Target, an HTH arsR-type domain-containing protein from Thermoprotei: MGRPADADQYVRVLRLLVNTLKDDVRVSLLVELATQGPCSLHSLSRRLGVGHRKVGRALKQLESLGVIRVHSITAGGGRKYKFYSVDEAVGSVLREALKSSHTPT

Starting design, a 75-residue minibinder: MKISKKLAKEVIKDMEEAIENLSKKTVIRYAKLFINFYKLLIDLLKEQDEDFDEEIEEMEKRIKKLKKLIEKAKQ

Predicted starting complex, target first:
């Protein structure tokens, strides 16, 4: 059940992932979001050891490509918290590929 | 939808181009992921009515290159 519903969806998602994969930071961010779930910019920067500006730019690029989603929530006291998640269709393909990568012989 | 030979070839070419734009360190780190993208596409193409032998052979060649890169990195 981890595969896309049809061939057309899989190919479209794979093409999006391929365009994402042209940059080191974007690859690392996407894999982190797919495996760890939604994260803030600060958490991604800390975990990947990449500066906030580079992470911010990469997140903007991923959003414009349609591979991630941006969320805002307002906590008590009116503070806004921003976090990022992988698109469901993209995440499904990526997690399937990641799961297969550790199958023992 | 059916996958055309043109589309399959475009995806394979795009994947090669993407990998070429990454640093060697990043390619090595995610080589198994890239191998699995090829394997999933191969499985999908084998499920199609149309024959994709040429495209599958190209992807298998690229998988072999990535496997060599992983082994070389273990030295």
């Amino acid at each position: 059940m981890g595969r896309p519903a049809d061939a057309d969806q899989y190919v479209r998602v794979l093409r999006l992932l391929v365009n994402t994969l042209k940059d080191d930071v974007r690859v690392s961010l996407l894999v982190e979001l797919a495996t760890q779930g939604p994260c803030s910019l600060h958490s991604l920067s800390r975990r990947l050891g990449v500066g906030h500006r580079k992470v911010g730019r990469a997140l903007k690029q991923l959003e414009s490509l349609g591979v991630i989603r941006v969320h805002s929530i307002t906590a008590g006291g009116g503070r806004k918290y921003k976090f990022y998640s992988v698109d469901e269709a993209v995440g499904s393909v990526l997690r399937e590929a990641l799961k297969s990568s550790h199958t023992p012989t | 939808m059916k996958i055309s030979k043109k589309l399959a070839k475009e995806v394979i070419k795009d994947m090669e181009e993407a990998i070429e734009n990454l640093s060697k360190k990043t390619v090595i780190r995610y080589a198994k992921l890239f191998i699995n993208f090829y394997k999933l596409l191969i499985d999908l193409l084998k499920e199609q009515d149309e024959d994709f032998d040429e495209e599958i052979e190209e992807m298998e060649k690229r998988i072999k290159k990535l496997k060599k890169l992983i082994e070389k990195a273990k030295q």

The site was a largely hydrophobic helical surface that included target Tyr10, Leu14, Leu17, Val18, Val27, Val31, Ala97 and Leu98, along with the loop at Leu21 to Asp23. The binder's first helix ran past target Arg15 and Val18, its connecting loop met target Asp24, and its second helix laid Tyr30, Leu33, Phe37 and Leu40 across the nonpolar surface. All structures and binding effects described here were computed, not measured.

Trial 1 changed binder alanine 18 to lysine and glutamate 47 to alanine. Predicted affinity fell sharply. Ala18 had nestled against target Val18, Leu21 and Lys22. The new lysine lost target Lys22, as did binder Asn21 and Leu22, suggesting crowding or repulsion between positive charges. Binder Glu47 had only grazed target Arg3, though its share of the loss was not isolated.

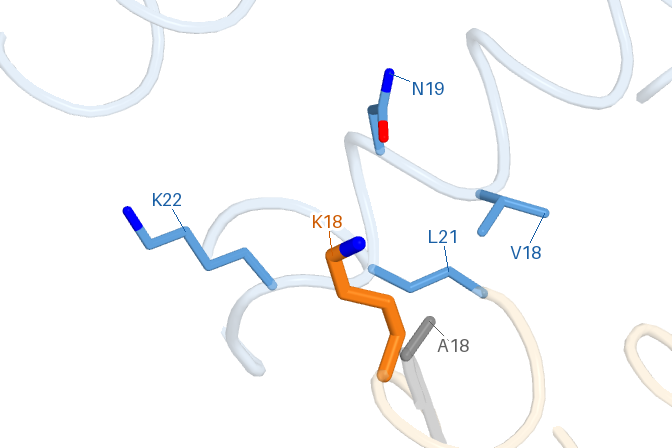
Alanine 18 to lysine near target Val18, Leu21 and Lys22, with the old side chain gray, the new one orange and target residues blue. In every panel, a dashed line is a polar contact in that particular model; the discussion ignores those that don't recur across predictions.

Trial 2 changed glutamate 10 to aspartate, alanine 18 to leucine, lysine 32 to isoleucine and asparagine 36 to leucine. The set was disfavored by the calculation. Binder Asp10 kept the salt bridge to target Arg15, Leu18 kept alanine's partners, and Ile32 reached target Ser101. However, Leu36 lacked the amide that had hydrogen-bonded to the backbone of target Ala97, and binder Phe37 lost target Leu17. The added nonpolar surface apparently did not repay these losses.

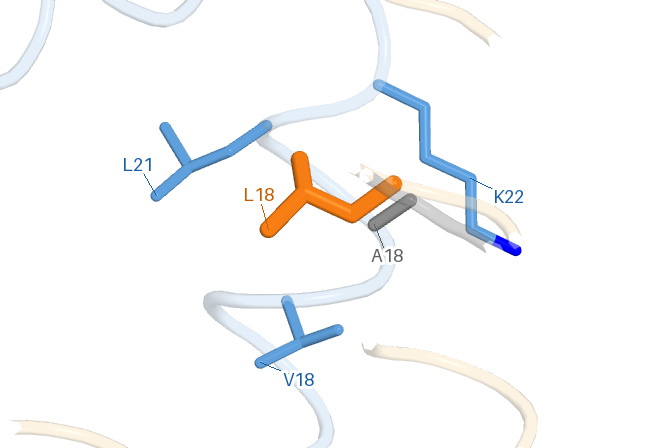
Alanine 18 to leucine beside target Val18, Leu21 and Lys22.

Trial 3, valine 11 to tryptophan with leucine 41 to asparagine, was predicted to be neutral. The tryptophan reached target Val18 and hydrogen-bonded to the backbone of target Leu14, while the polar Asn41 nearly let go of that same leucine. A gain and a loss may have cancelled.

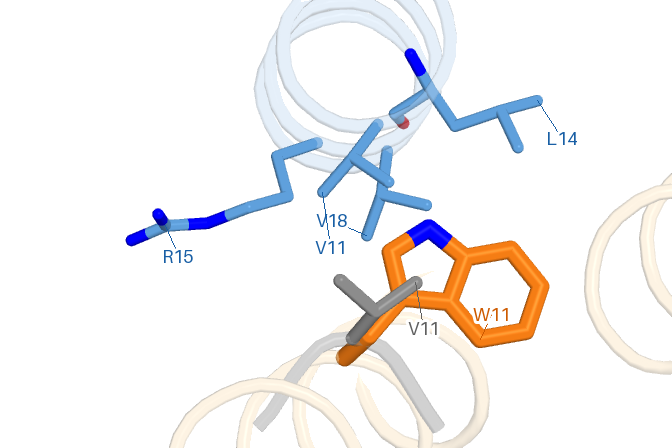
Binder valine 11 to tryptophan among target Val11, Leu14, Arg15 and Val18.

Trial 4 changed alanine 18 to asparagine alone, and computed binding went down. The asparagine made a hydrogen bond to the backbone of target Val18, but binder positions 18, 21 and 22 all lost their packing against target Lys22. The larger side chain probably disturbed a close fit that was worth more than the new bond.

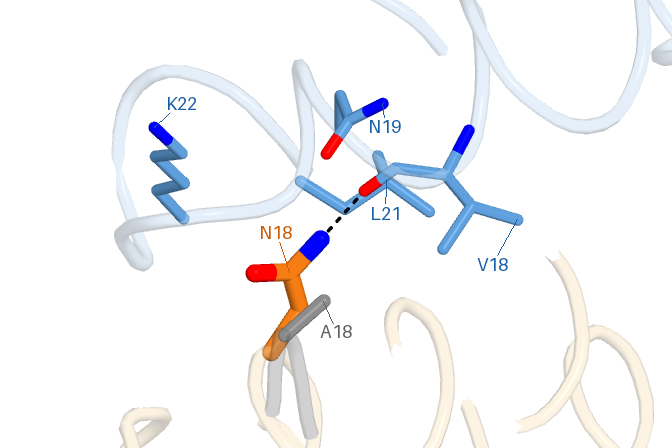
Alanine 18 to asparagine near target Val18, Asn19, Leu21 and Lys22.

Trial 5 changed leucine 7 to glutamate. It came out ahead in the prediction and replaced the starting sequence as the working design. The leucine had rested on target Val11 and Arg15, whereas the glutamate sat near the similarly charged target Asp8, which did not explain the gain. A small repacking may have helped, since binder Val11 now met target Val11 and binder Met15 met target Leu14, although other contacts were lost.

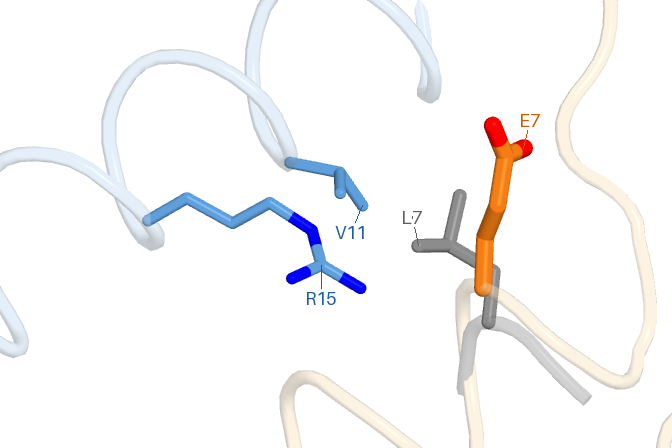
Leucine 7 to glutamate beside target Val11 and Arg15.

Trial 6 changed asparagine 21 to histidine, leucine 22 to tyrosine, and both phenylalanine 37 and leucine 40 to methionine. The calculation strongly disfavored the combination. Binder Tyr22 gained a hydrogen bond to the backbone of target Leu21 but left Asp24 and Val27. Met37 kept target Leu14 and Leu17 while losing Tyr10, Leu94 and Ala97, as might be expected when a flexible chain replaces a broad ring. Contacts at binder positions 21 and 40 were unchanged, making 22 and 37 the likelier causes.

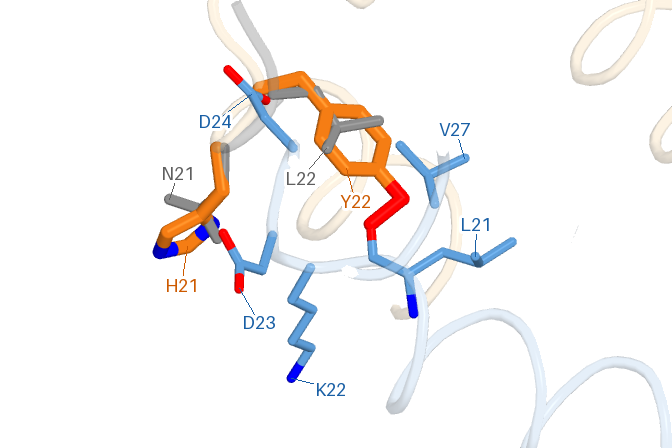
Leucine 22 to tyrosine and asparagine 21 to histidine near target Leu21, Lys22, Asp24 and Val27.

Trial 7 changed leucine 22 to lysine, leucine 33 to tyrosine, asparagine 36 to arginine and leucine 41 to alanine. Predicted affinity fell steeply. The complex could not be modelled reliably, so the new contacts were unknown. The three binder leucines had covered target residues including Val27, Leu98 and Tyr10, and removing that much aliphatic packing at once was a plausible cause.

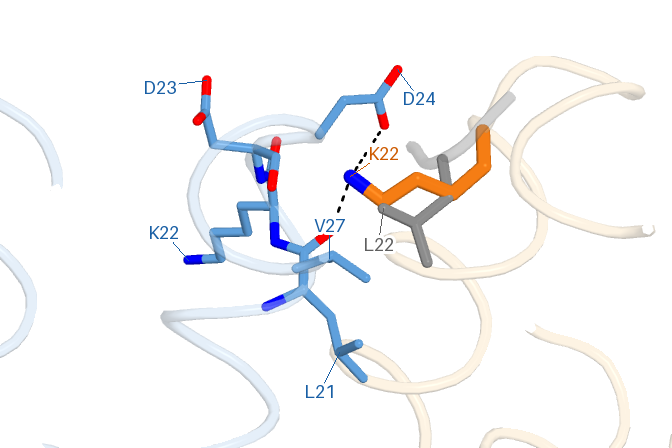
Binder leucine 22 to lysine, shown with target Leu21, Lys22, Asp24 and Val27.

Trial 8, asparagine 21 to serine with leucine 33 to methionine, was predicted to be beneficial, and both changes entered the working design. Binder Ser21 only brushed the target loop, much as asparagine had. Met33 kept target Leu98 and exchanged Leu94 and Ala97 for Val31. Its unbranched chain may have fitted better between the target helices, but neither change was tested alone.

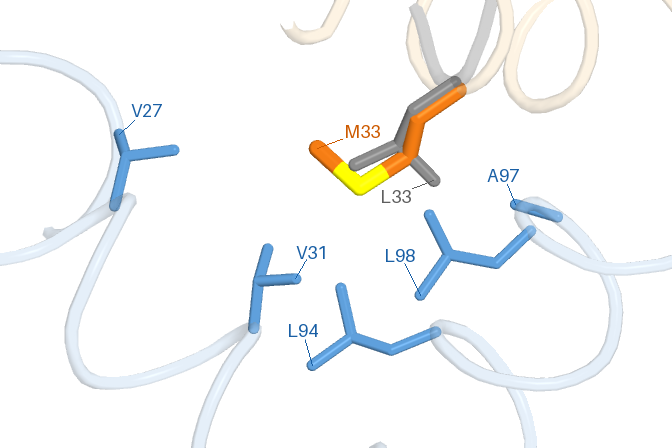
Leucine 33 to methionine among target Val31, Leu94, Ala97 and Leu98.

Trial 9 changed alanine 18 to asparagine in this updated working design. It came out far behind in the prediction. The hydrogen bond to the backbone of target Val18 formed again, while alanine's contacts with target Leu21 and Lys22 disappeared. This supported the inference that the position had little spare room.

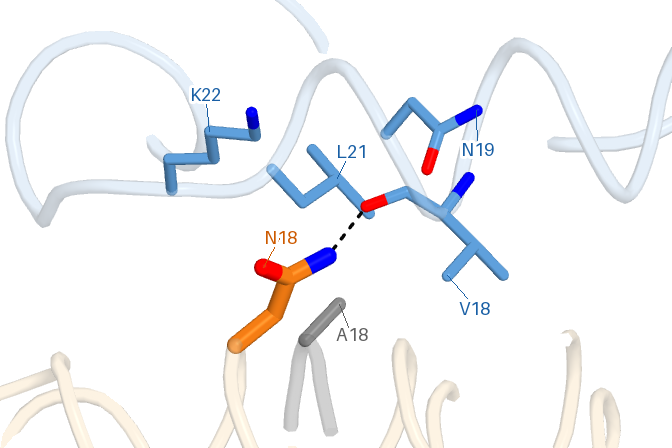
Alanine 18 to asparagine beside target Val18, Leu21 and Lys22.

Trial 10 changed valine 11 to leucine. Computed binding stayed about level, and the change was not kept. The longer side chain added target Arg15 to its contacts with target Val11 and Leu14, but binder Glu7 and Glu10 lost their polar links to that arginine, perhaps an even trade.

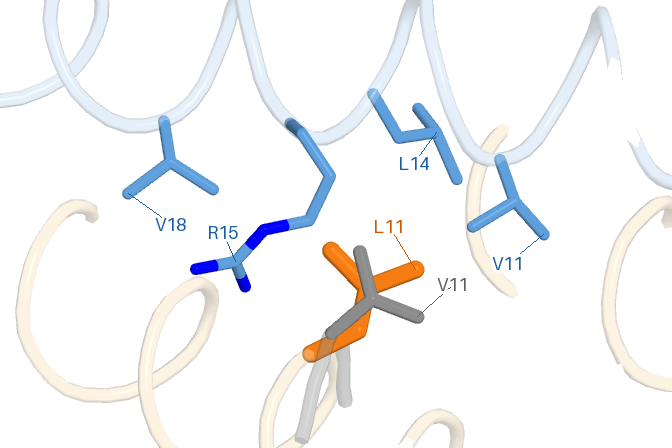
Binder valine 11 to leucine near target Val11, Leu14 and Arg15.

Trial 11, leucine 40 to arginine, was predicted to be neutral and left the working design as it was. The arginine still lay against target Tyr10, which its aliphatic stem could plausibly cover much as leucine had. Packing against target Arg3 gave way to a close approach of two positive charges, with no evident net cost.

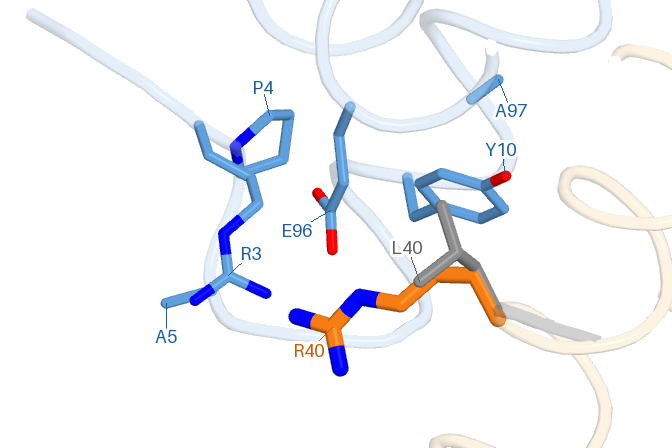
Leucine 40 to arginine with target Arg3, Tyr10 and Glu96.

Trial 12 changed serine 21 to histidine, phenylalanine 37 to tyrosine, and both leucine 40 and glutamate 47 to alanine. The set was predicted to be strongly deleterious. Binder Tyr37 held target Leu14 and Ala97 but lost Tyr10, Leu17, Val93 and Leu94, possibly because its hydroxyl suited the nonpolar pocket poorly. The alanines gave up packing and a salt bridge with target Arg3, while binder His21 settled against target Lys22. The individual effects could not be separated.

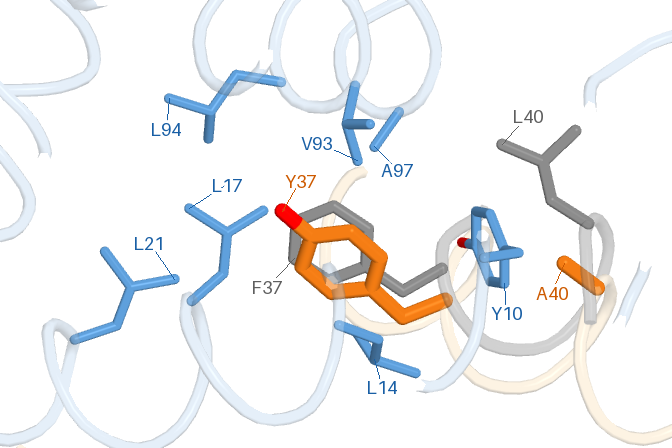
Phenylalanine 37 to tyrosine and leucine 40 to alanine among target Tyr10, Leu14, Leu17 and Ala97.

Trial 13 changed alanine 18 to glutamine and serine 21 to glutamate. Computed binding went down by a wide margin. Binder Gln18 lost target Leu21, and Glu21 only skimmed target Lys22, forming no salt bridge despite the opposite charge. Extra bulk at position 18 again seemed the likelier problem.

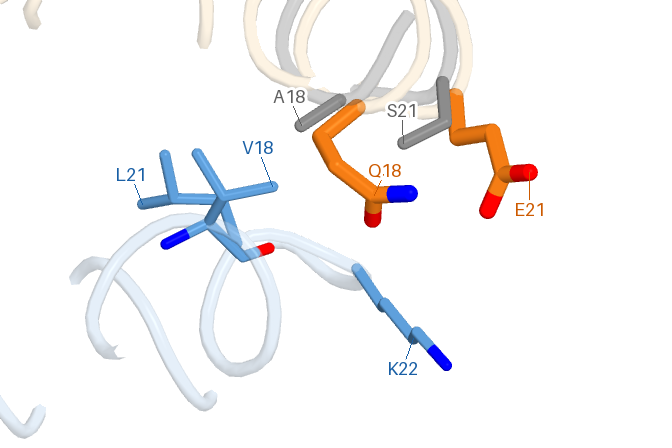
Alanine 18 to glutamine and serine 21 to glutamate near target Val18, Leu21 and Lys22.

Trial 14, alanine 18 to histidine with leucine 22 to isoleucine, was heavily disfavored by the calculation. Of alanine's partners, the histidine retained only target Lys22, and the isoleucine lost target Leu21 and Asp24. A bulky ring and a side chain branched close to the backbone may together have spoiled the fit around target Leu21.

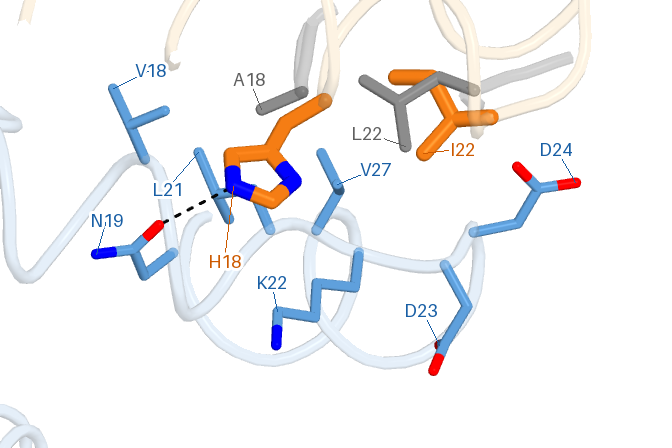
Leucine 22 to isoleucine and alanine 18 to histidine with target Val18, Leu21, Lys22 and Asp24.

Trial 15 changed methionine 33 back to leucine and leucine 41 to phenylalanine. Predicted affinity fell. Binder Leu33 recovered target Leu94 and Ala97 at the expense of Val31, and Phe41 spread from target Tyr10 onto Val11 and Leu14. The broader packing did not explain the decline, although binder Phe37 lost target Val93, hinting that the new ring disturbed its neighbor.

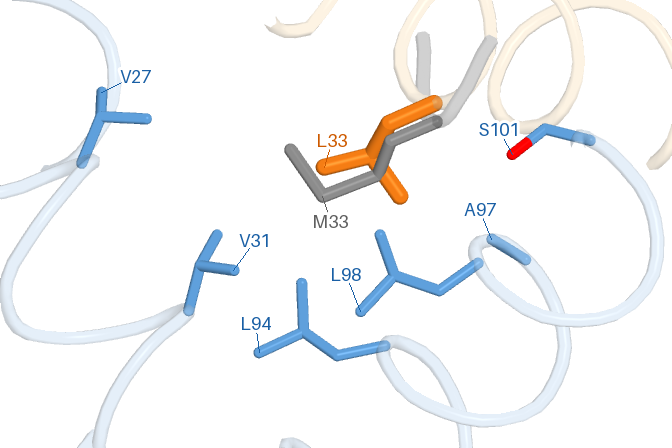
Methionine 33 to leucine among target Val31, Leu94, Ala97 and Leu98.

Trial 16 changed valine 11 to leucine, aspartate 14 to glycine, leucine 40 to arginine and leucine 44 to isoleucine. The calculation favored the set, and all four changes were kept. Binder Arg40 now formed a salt bridge with target Glu96 and a hydrogen bond to the backbone of target Ala5, while staying on Tyr10. Leu11 lay against target Leu14 and Arg15, Gly14 nearly released target Val18, and Ile44 kept target Ala7 and Tyr10. Binder Glu17 also paired with target Lys22. Leu11 and Arg40 had each been neutral alone, so the gain presumably came from the other changes or from the combination.

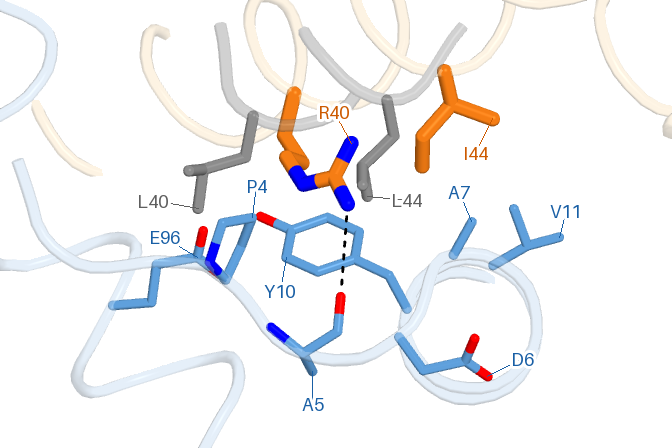
Leucine 40 to arginine and leucine 44 to isoleucine near target Ala5, Ala7, Tyr10 and Glu96.

This working design was the best overall, far ahead of the start in the prediction, and carried Glu7, Leu11, Gly14, Ser21, Met33, Arg40 and Ile44: MKISKKEAKELIKGMEEAIESLSKKTVIRYAKMFINFYKRLIDILKEQDEDFDEEIEEMEKRIKKLKKLIEKAKQ

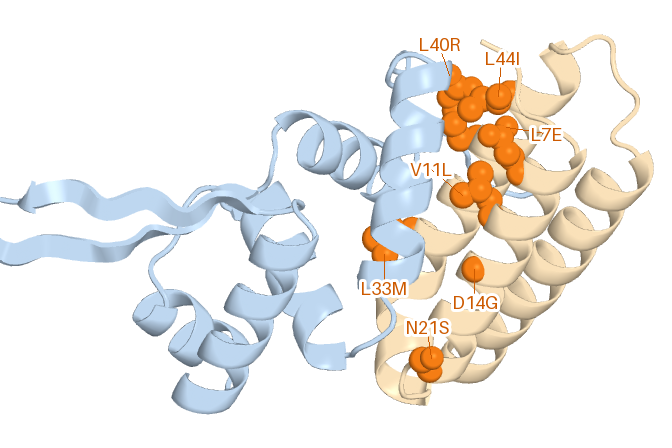
The final complex, with the target pale blue, the binder pale orange and side chains that differ from the start as orange spheres.

The predictions favored a binder with a closely fitted nonpolar center: Phe37 against target Leu14, Leu17, Leu21 and Ala97, Leu22 against the target loop and Val27, and Met33 against target Ala97 and Leu98. Binder Met15 and Tyr30 extended this surface, and Ser23 and Thr26 hydrogen-bonded to target Asp24, though these four were never varied. Binder position 11 appeared to accept hydrophobic side chains of several sizes. Around the rim, the favored design matched charges, pairing Glu7 with target Arg15, Glu17 with target Lys22 and Arg40 with target Glu96.

The most consistent predicted preference was for a small residue at binder position 18, where every design with something larger than alanine fell behind, even when it gained a hydrogen bond. The predictions also argued against replacing binder Leu22, Phe37 or the hydrogen-bonding Asn36, although that evidence came only from combined changes.